Side-chain swaps in a minibinder against an Acetobacter phage related protein

The target is a phage related protein from Acetobacter, with the sequence: MPSLTPVEFAGLLAGMVAEVENAVHEGLEKATKIVQREAKAELGRYQDAAGPFPAWAELADSTKDDRVRHGYPENEPGLRSGGMRDSIERNVQGRTGRVGSNDDKMVYFELGTTKQPPRSVLAGALIRKEDEVAKVIGHHFVGHLFGEQVVGGALPVINDE

The starting design is a 93-residue minibinder, with the sequence: NNYDLSPGDGPIYMEIKANPDMRVYPNLEGLKEYSEEGLKKYLAGLAIFDAEVERKIKERRAKLKLMVLELAKKYMKDPDPDEVDEIVDEIFP

The two are predicted to dock like this:
């Protein structure tokens, strides 16, 4: 077997690319679901600090009063009718997965305003789930590239993480 | 996603790419009520996170290149680590 030229070896690896693309896509589907679910679950609960991003400050008394006047629990930051939570979407296109929101309130919540402190949703979710995301993508990528199903018997089986 | 809004079109989103490479992007076009001080602190926090992401990307890429070199030792006629590295860079950008 040690007879491939550089061009032939590159061809061998390139022949695996379609299988790698599917593995990457599947890993990204799972990874974006993980982050989306975490971001949605954060809303309504005060979050601890995540890396460089501060813990979520308690809601102001005036905000709590307003929530109660409208029939909502007083202590569910970022969650009233669920509009902001429901705005968190995900997709996977090619080799890129995305999680985000079209709701302007997400930016104001995450970055803060002149009257409200920042409360990280997306960055916090990513930081909290970073290891799980890396495991999911690494498992799909490595398993398909170097696993029995990808190798066809010619490459070592590498089950990793 | 079958929505009019792609996450990348909204005011804030994150991207995950293979490796993985994981980034958060504020997209503030047309938005004016956010805290400028908050944005500054947020971007500084992201820079800290991005540096750690870059470190991990390099580590995982180095591991991939070592794994591919082991394959090259089994199948190539005169495996040259530098040439194998170039092949990896071409196939797995």
């Amino acid at each position: 077997m040690p007879s491939l030229t550089p061009v032939e070896f590159a061809g061998l690896l390139a022949g695996m690319v379609a299988e790698v693309e599917n593995a990457v896509h599947e890993g990204l589907e799972k990874a974006t679901k993980i982050v989306q679910r975490e971001a949605k679950a954060e809303l309504g609960r005060y979050q601890d600090a995540a890396g460089p991003f501060p813990a979520w400050a308690e809601l102001a008394d005036s905000t709590k009063d307003d929530r109660v006047r409208h029939g909502y629990p007083e202590n569910e930051p970022g969650l009233r009718s669920g509009g902001m939570r429901d705005s968190i979407e995900r997709n996977v296109q090619g080799r890129t997965g995305r999680v985000g929101s079209n709701d302007d309130k997400m930016v104001y919540f995450e970055l803060g305003t002149t009257k409200q402190p920042p409360r990280s949703v997306l960055a916090g979710a990513l930081i909290r789930k970073e290891d799980e995301v890396a495991k999911v993508i690494g498992h799909h990528f490595v398993g398909h590239l170097f696993g029995e199903q990808v190798v066809g018997g010619a490459l070592p089986v590498i089950n990793d993480e | 996603n079958n929505y009019d809004l792609s996450p990348g079109d909204g005011p804030i989103y994150m991207e995950i790419k293979a490796n993985p490479d994981m980034r958060v992007y504020p997209n503030l076009e047309g938005l004016k009520e956010y805290s400028e001080e908050g944005l500054k602190k947020y971007l500084a926090g992201l820079a800290i996170f991005d540096a750690e992401v870059e470190r991990k990307i390099k580590e995982r890429r180095a591991k991939l290149k070592l794994m591919v070199l082991e394959l090259a030792k089994k199948y190539m006629k005169d495996p040259d680590p530098d040439e194998v590295d170039e092949i990896v860079d071409e196939i797995f950008p």

All structures here are predicted, and the binding outcomes are computed from them rather than measured.

The first mutant swaps L to V at loop position 5 of the starting design, which is the incumbent, or best design so far. It is predicted to be neither a stronger nor a weaker binder. Neither side chain keeps a steady hold on the target, so shortening this one probably costs little. The incumbent stays.

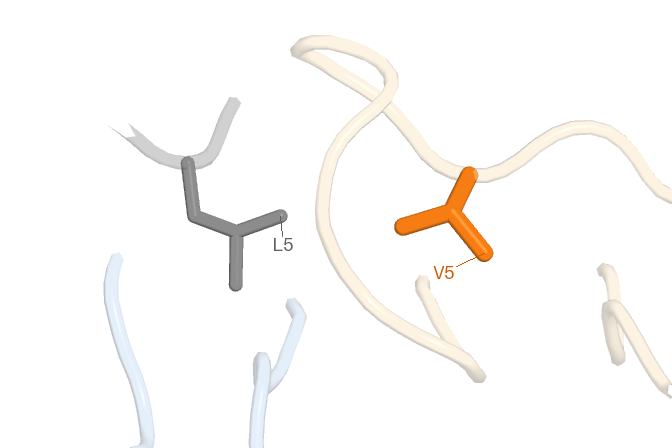
L to V at position 5, with the old binder laid onto the new pose and no target residue near enough to draw; close-ups show old side chains in gray, new ones in orange and target residues in blue. The close-ups each come from a single predicted structure, whose polar contacts are dashed; some don't hold up in repeat predictions, and the text doesn't count them.

The mutant bearing Y to A at loop position 34 and L to V at position 71, in the first helix, is predicted to stick worse than the incumbent. The binder's A34 still touches target L111 but loses target Y108, while V71 retains target F9 and F146. Loss of the aromatic ring is a plausible cause, though the swaps are not tested separately. Both are dropped.

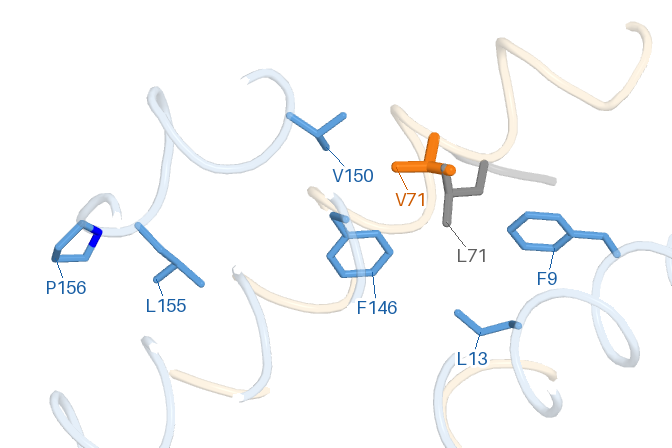
L to V at position 71, with target residues including F9, L13 and F146.

Swapping P to Y at loop position 7 leaves the computed affinity about the same. Proline only grazes target N91 and R98, whereas tyrosine forms a backbone hydrogen bond to target N102. That bond brings no evident benefit, and proline stays.

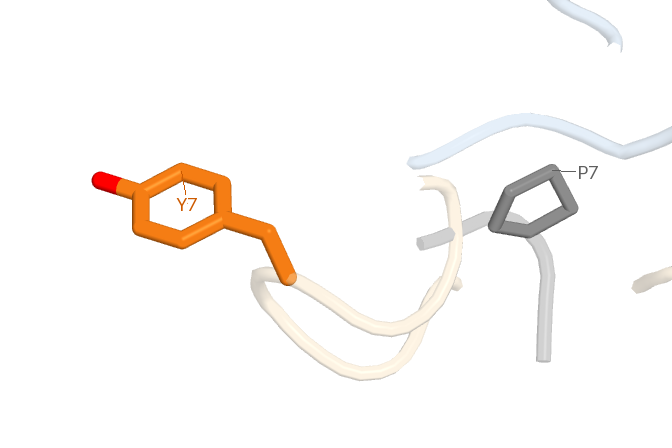
P to Y at position 7, with the old binder laid onto the new pose and no target residue near enough to draw.

A mutant with L to Y at position 39 and K to I at position 56, both in the first helix, is modelled as by far the weaker binder. In the incumbent, L39 rests against target L111 and K56 forms a salt bridge with target E130. The mutant cannot be placed reliably on the target, so its contacts are unknown. Crowding by the larger ring, loss of the charge pair or both could be responsible, and neither swap is kept.

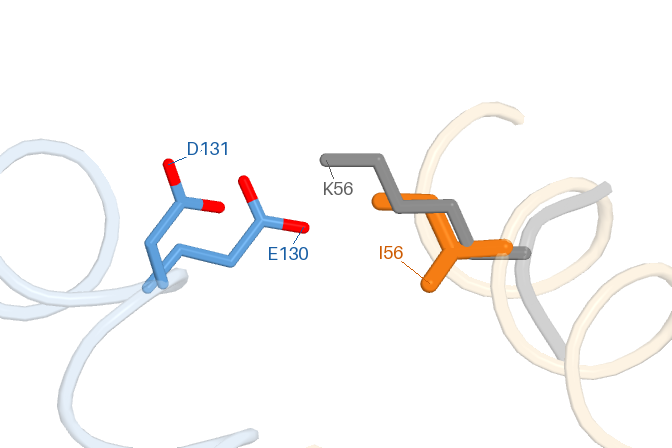
K to I at position 56, with target E130 and D131.

With F to Y at position 49 in the first helix and E to Q at position 83 in the second, the binder is expected to stick about as well as the incumbent. Either ring at 49 lies against target L126 and I127, and either side chain at 83 meets target P6. Both swaps largely preserve shape, which may explain the tolerance. The incumbent stands.

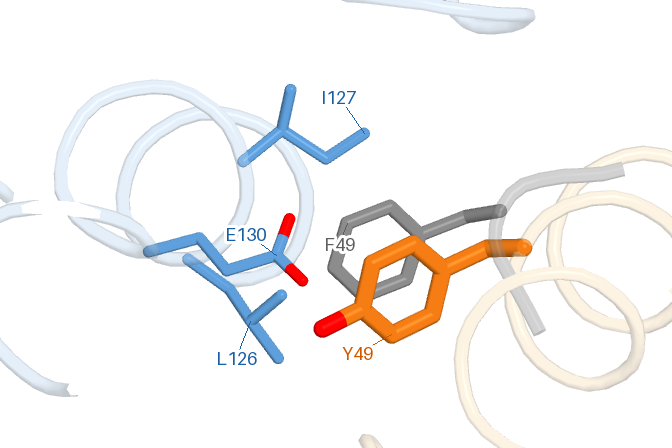
F to Y at position 49, with target L126, I127 and E130.

Within the first helix, swapping Y to L at position 42 decreases the predicted affinity. The binder's tyrosine contacts target F53, E110, L111 and A123 and hydrogen bonds to E110, while leucine keeps only F53 and L111. The site appears to reward a ring that spans the nonpolar surface and presents a hydroxyl to the carboxylate. Tyrosine is retained.

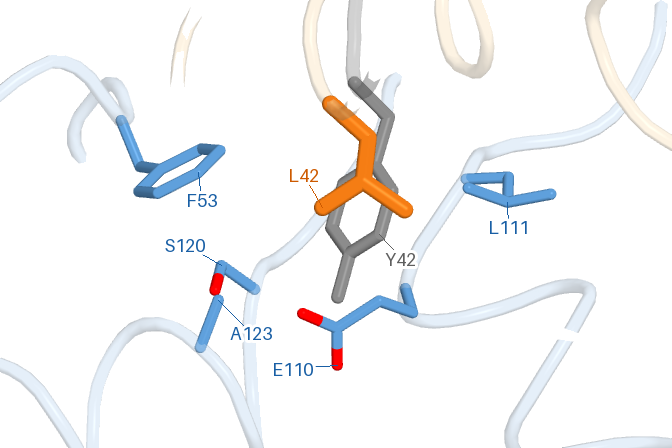
Y to L at position 42, with target F53, E110, L111, S120 and A123.

The mutant with M to I at position 14, in the first strand, is predicted to be the stronger binder. Both residues pair through the backbone with target V99 and touch target V99 and L126, but isoleucine trades target V35 for L122. Beta-branched side chains favor strands and are less flexible than methionine, so isoleucine may steady the pairing while filling the hydrophobic space beside it. This mutant becomes the incumbent.

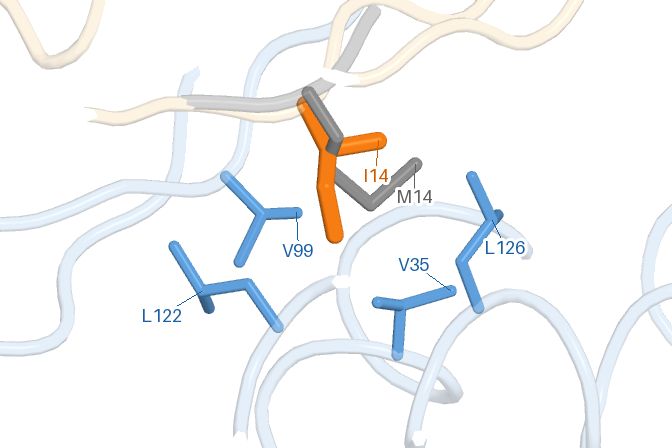
M to I at position 14, with target V35, V99, L122 and L126.

The binder bearing I to L at position 12, in the first strand, and E to D at loop position 33 is computed to stick better than the incumbent. Its L12 keeps target E110 and L122, gives up target M106 and V107, and recovers a backbone hydrogen bond with target S101 seen in the starting design. Its D33 meets target Y108 as glutamate does, and the neighboring binder Y34 gains target V107. Either strand or loop may be better seated, so neither swap alone earns the credit. Both are carried forward.

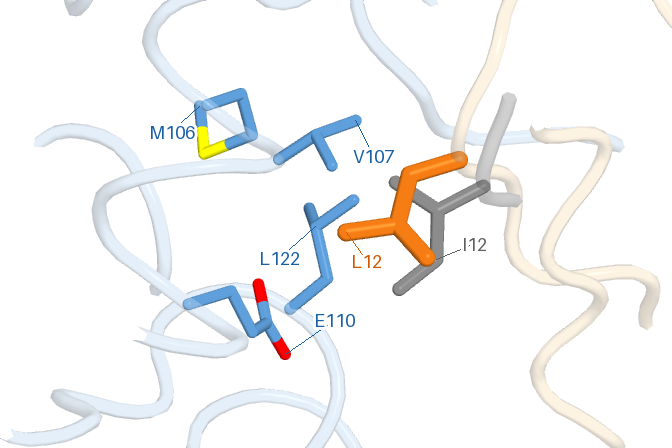
I to L at position 12, with target M106, V107, E110 and L122.

Swapping L to Q at position 64, in the first helix, and F to W at loop position 92 does not appreciably alter the predicted affinity. The binder's L64 only brushes target L145 and F146, whereas Q64 contacts target V142. At 92, tryptophan leaves target L145 for V17, F141 and V142. The broader contact yields no net gain, for reasons the structures leave unclear, and neither swap is kept.

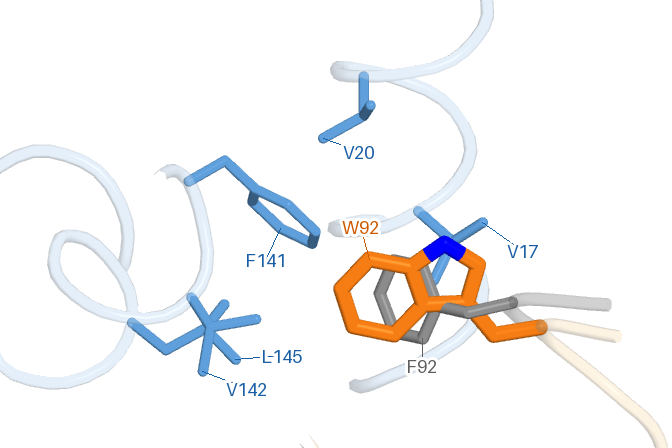
F to W at position 92, with target V17, V20, F141, V142 and L145.

A mutant with F to I at loop position 92 is modelled as a stronger binder than the incumbent. Isoleucine exchanges target L145 for L13, V17 and F141, a hydrophobic patch on the target's helices. Tryptophan also reaches V17 and F141, so the advantage may lie in a compact shape that fits against L13, although the accompanying swap at 64 clouds that comparison. I92 joins the incumbent.

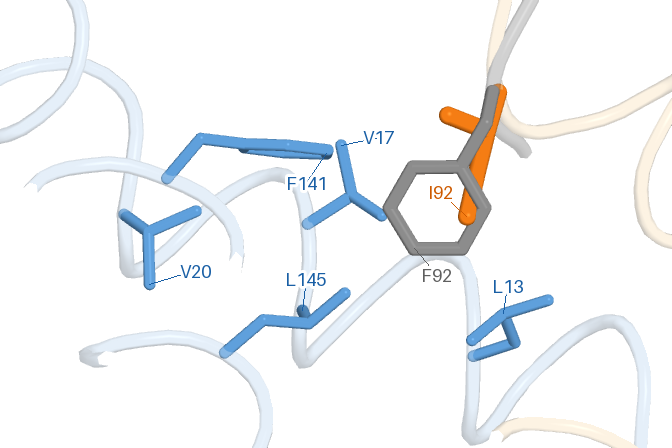
F to I at position 92, with target L13, V17, V20, F141 and L145.

The mutant bearing G to A at loop position 8 is expected to hold the target about as well as the incumbent. Glycine has no lasting partner, while alanine touches target R98. A single methyl group probably buries too little surface to matter, and glycine stays.

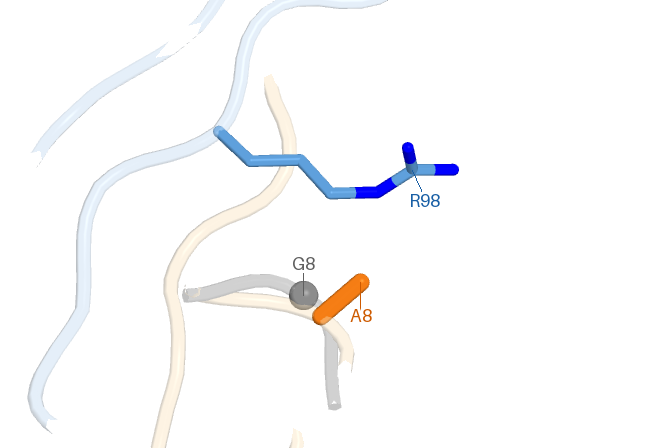
G to A at position 8, with target R98.

Swapping M to Y at position 22, in the second strand, and F to I at position 49, in the first helix, sharply decreases the computed affinity. The binder's Y22 gains a hydrogen bond to target E130 but loses target V133. Its I49 keeps target I127 while shifting from target L126 and E130 to P52 and F53. In the first strand, I14 and I16 also lose side-chain contact with target V99 and V133, respectively. Together the swaps seem to disturb a shared hydrophobic core, and both are dropped.

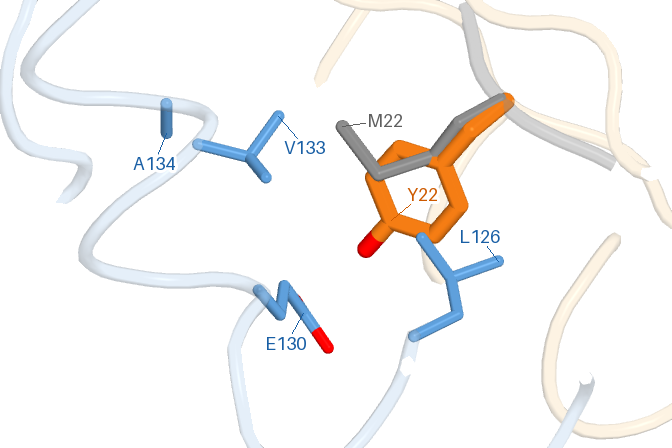
M to Y at position 22, with target L126, E130, V133 and A134.

The mutant with P to K at loop position 7 and P to G at position 20, in the second strand, is predicted to be the stronger binder. Like proline, K7 scarcely reaches target R98, and G20 loses target A134 and only skims I137, so the local contacts do not explain the gain. Elsewhere, binder Y3 gains target N102 and binder L5 gains target R90 and N91. Removing one or both prolines may let the chain settle differently. Both swaps enter the incumbent.

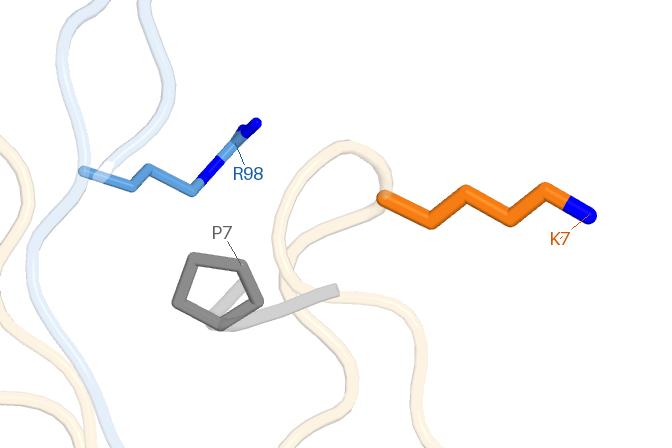
P to K at position 7, with target R98 and the old binder laid onto the new pose.

With Y to R at position 42, in the first helix, the binder is modelled to stick worse than the incumbent. Arginine hydrogen bonds to the backbone of target L111 and T113 but gives up tyrosine's packing and its bond to target E110. Binder L28 and Y34 also lose target L111. As with leucine, the result suggests that the ring and its hydroxyl are hard to replace, and tyrosine stays.

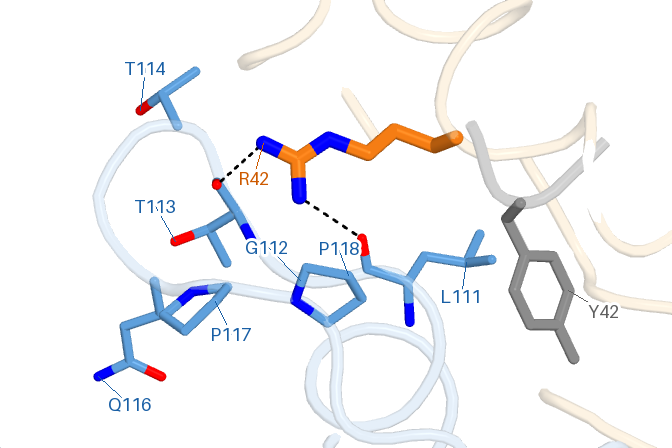
Y to R at position 42, with target residues including L111, G112 and T113.

Within the first helix, swapping G to N at position 38 leaves the predicted affinity essentially unchanged. Glycine lies just within reach of target L111, while asparagine meets target P118. Binder K32 gains a backbone hydrogen bond to target Y108, but binder S35 loses its bond to target G112, and binder Y34 loses target Y108 and L111. Gains and losses may cancel, and the incumbent stands.

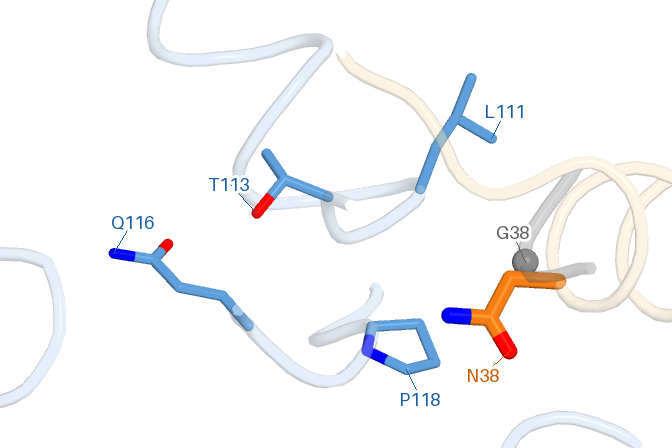
G to N at position 38, with target L111, T113, Q116 and P118.

The best design overall carries P to K at position 7, I to L at 12, M to I at 14, P to G at 20, E to D at 33 and F to I at 92. Its modelled interface is confident, and it is predicted to bind far better than the starting design.

Its sequence is: NNYDLSKGDGPLYIEIKANGDMRVYPNLEGLKDYSEEGLKKYLAGLAIFDAEVERKIKERRAKLKLMVLELAKKYMKDPDPDEVDEIVDEIIP

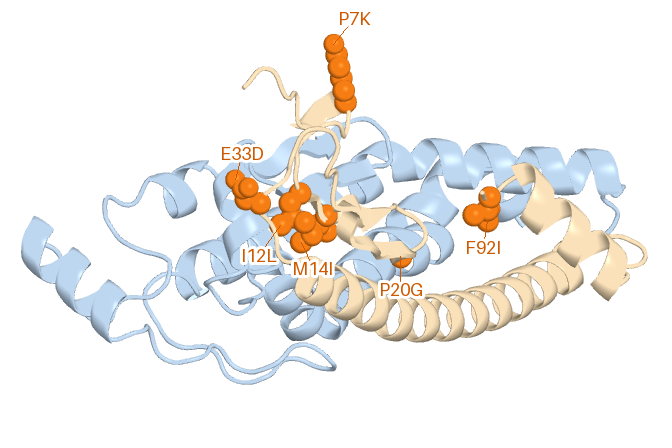
The whole final complex, with the target in pale blue, the binder in pale orange and the side chains that differ from the start as orange spheres.

Against this target, the predictions favor a binder strand whose backbone pairs with target S101, V99 and G97, presenting aliphatic side chains at binder positions 12, 14 and 16. Isoleucine at 14 is supported by a swap made alone, whereas binder K7, L12, G20 and D33 are supported only in pairs. They also favor nonpolar cover for the patch around target F9, L13, V17, F141 and F146, supplied by binder L64, M67, V68, L71, I87, I91 and especially a compact isoleucine at 92.

Around target F53, E110 and L111, the predictions favor tyrosine at binder position 42 over both leucine and arginine. Less directly, paired swaps argue for keeping the binder's aromatic rings at 34 and 49, leucine at 39, methionine at 22 and a lysine at 56 facing target E130. The changes to avoid are those that trade established hydrophobic packing for new hydrogen bonds, while extra contacts at binder positions 8 and 38 bring little predicted return.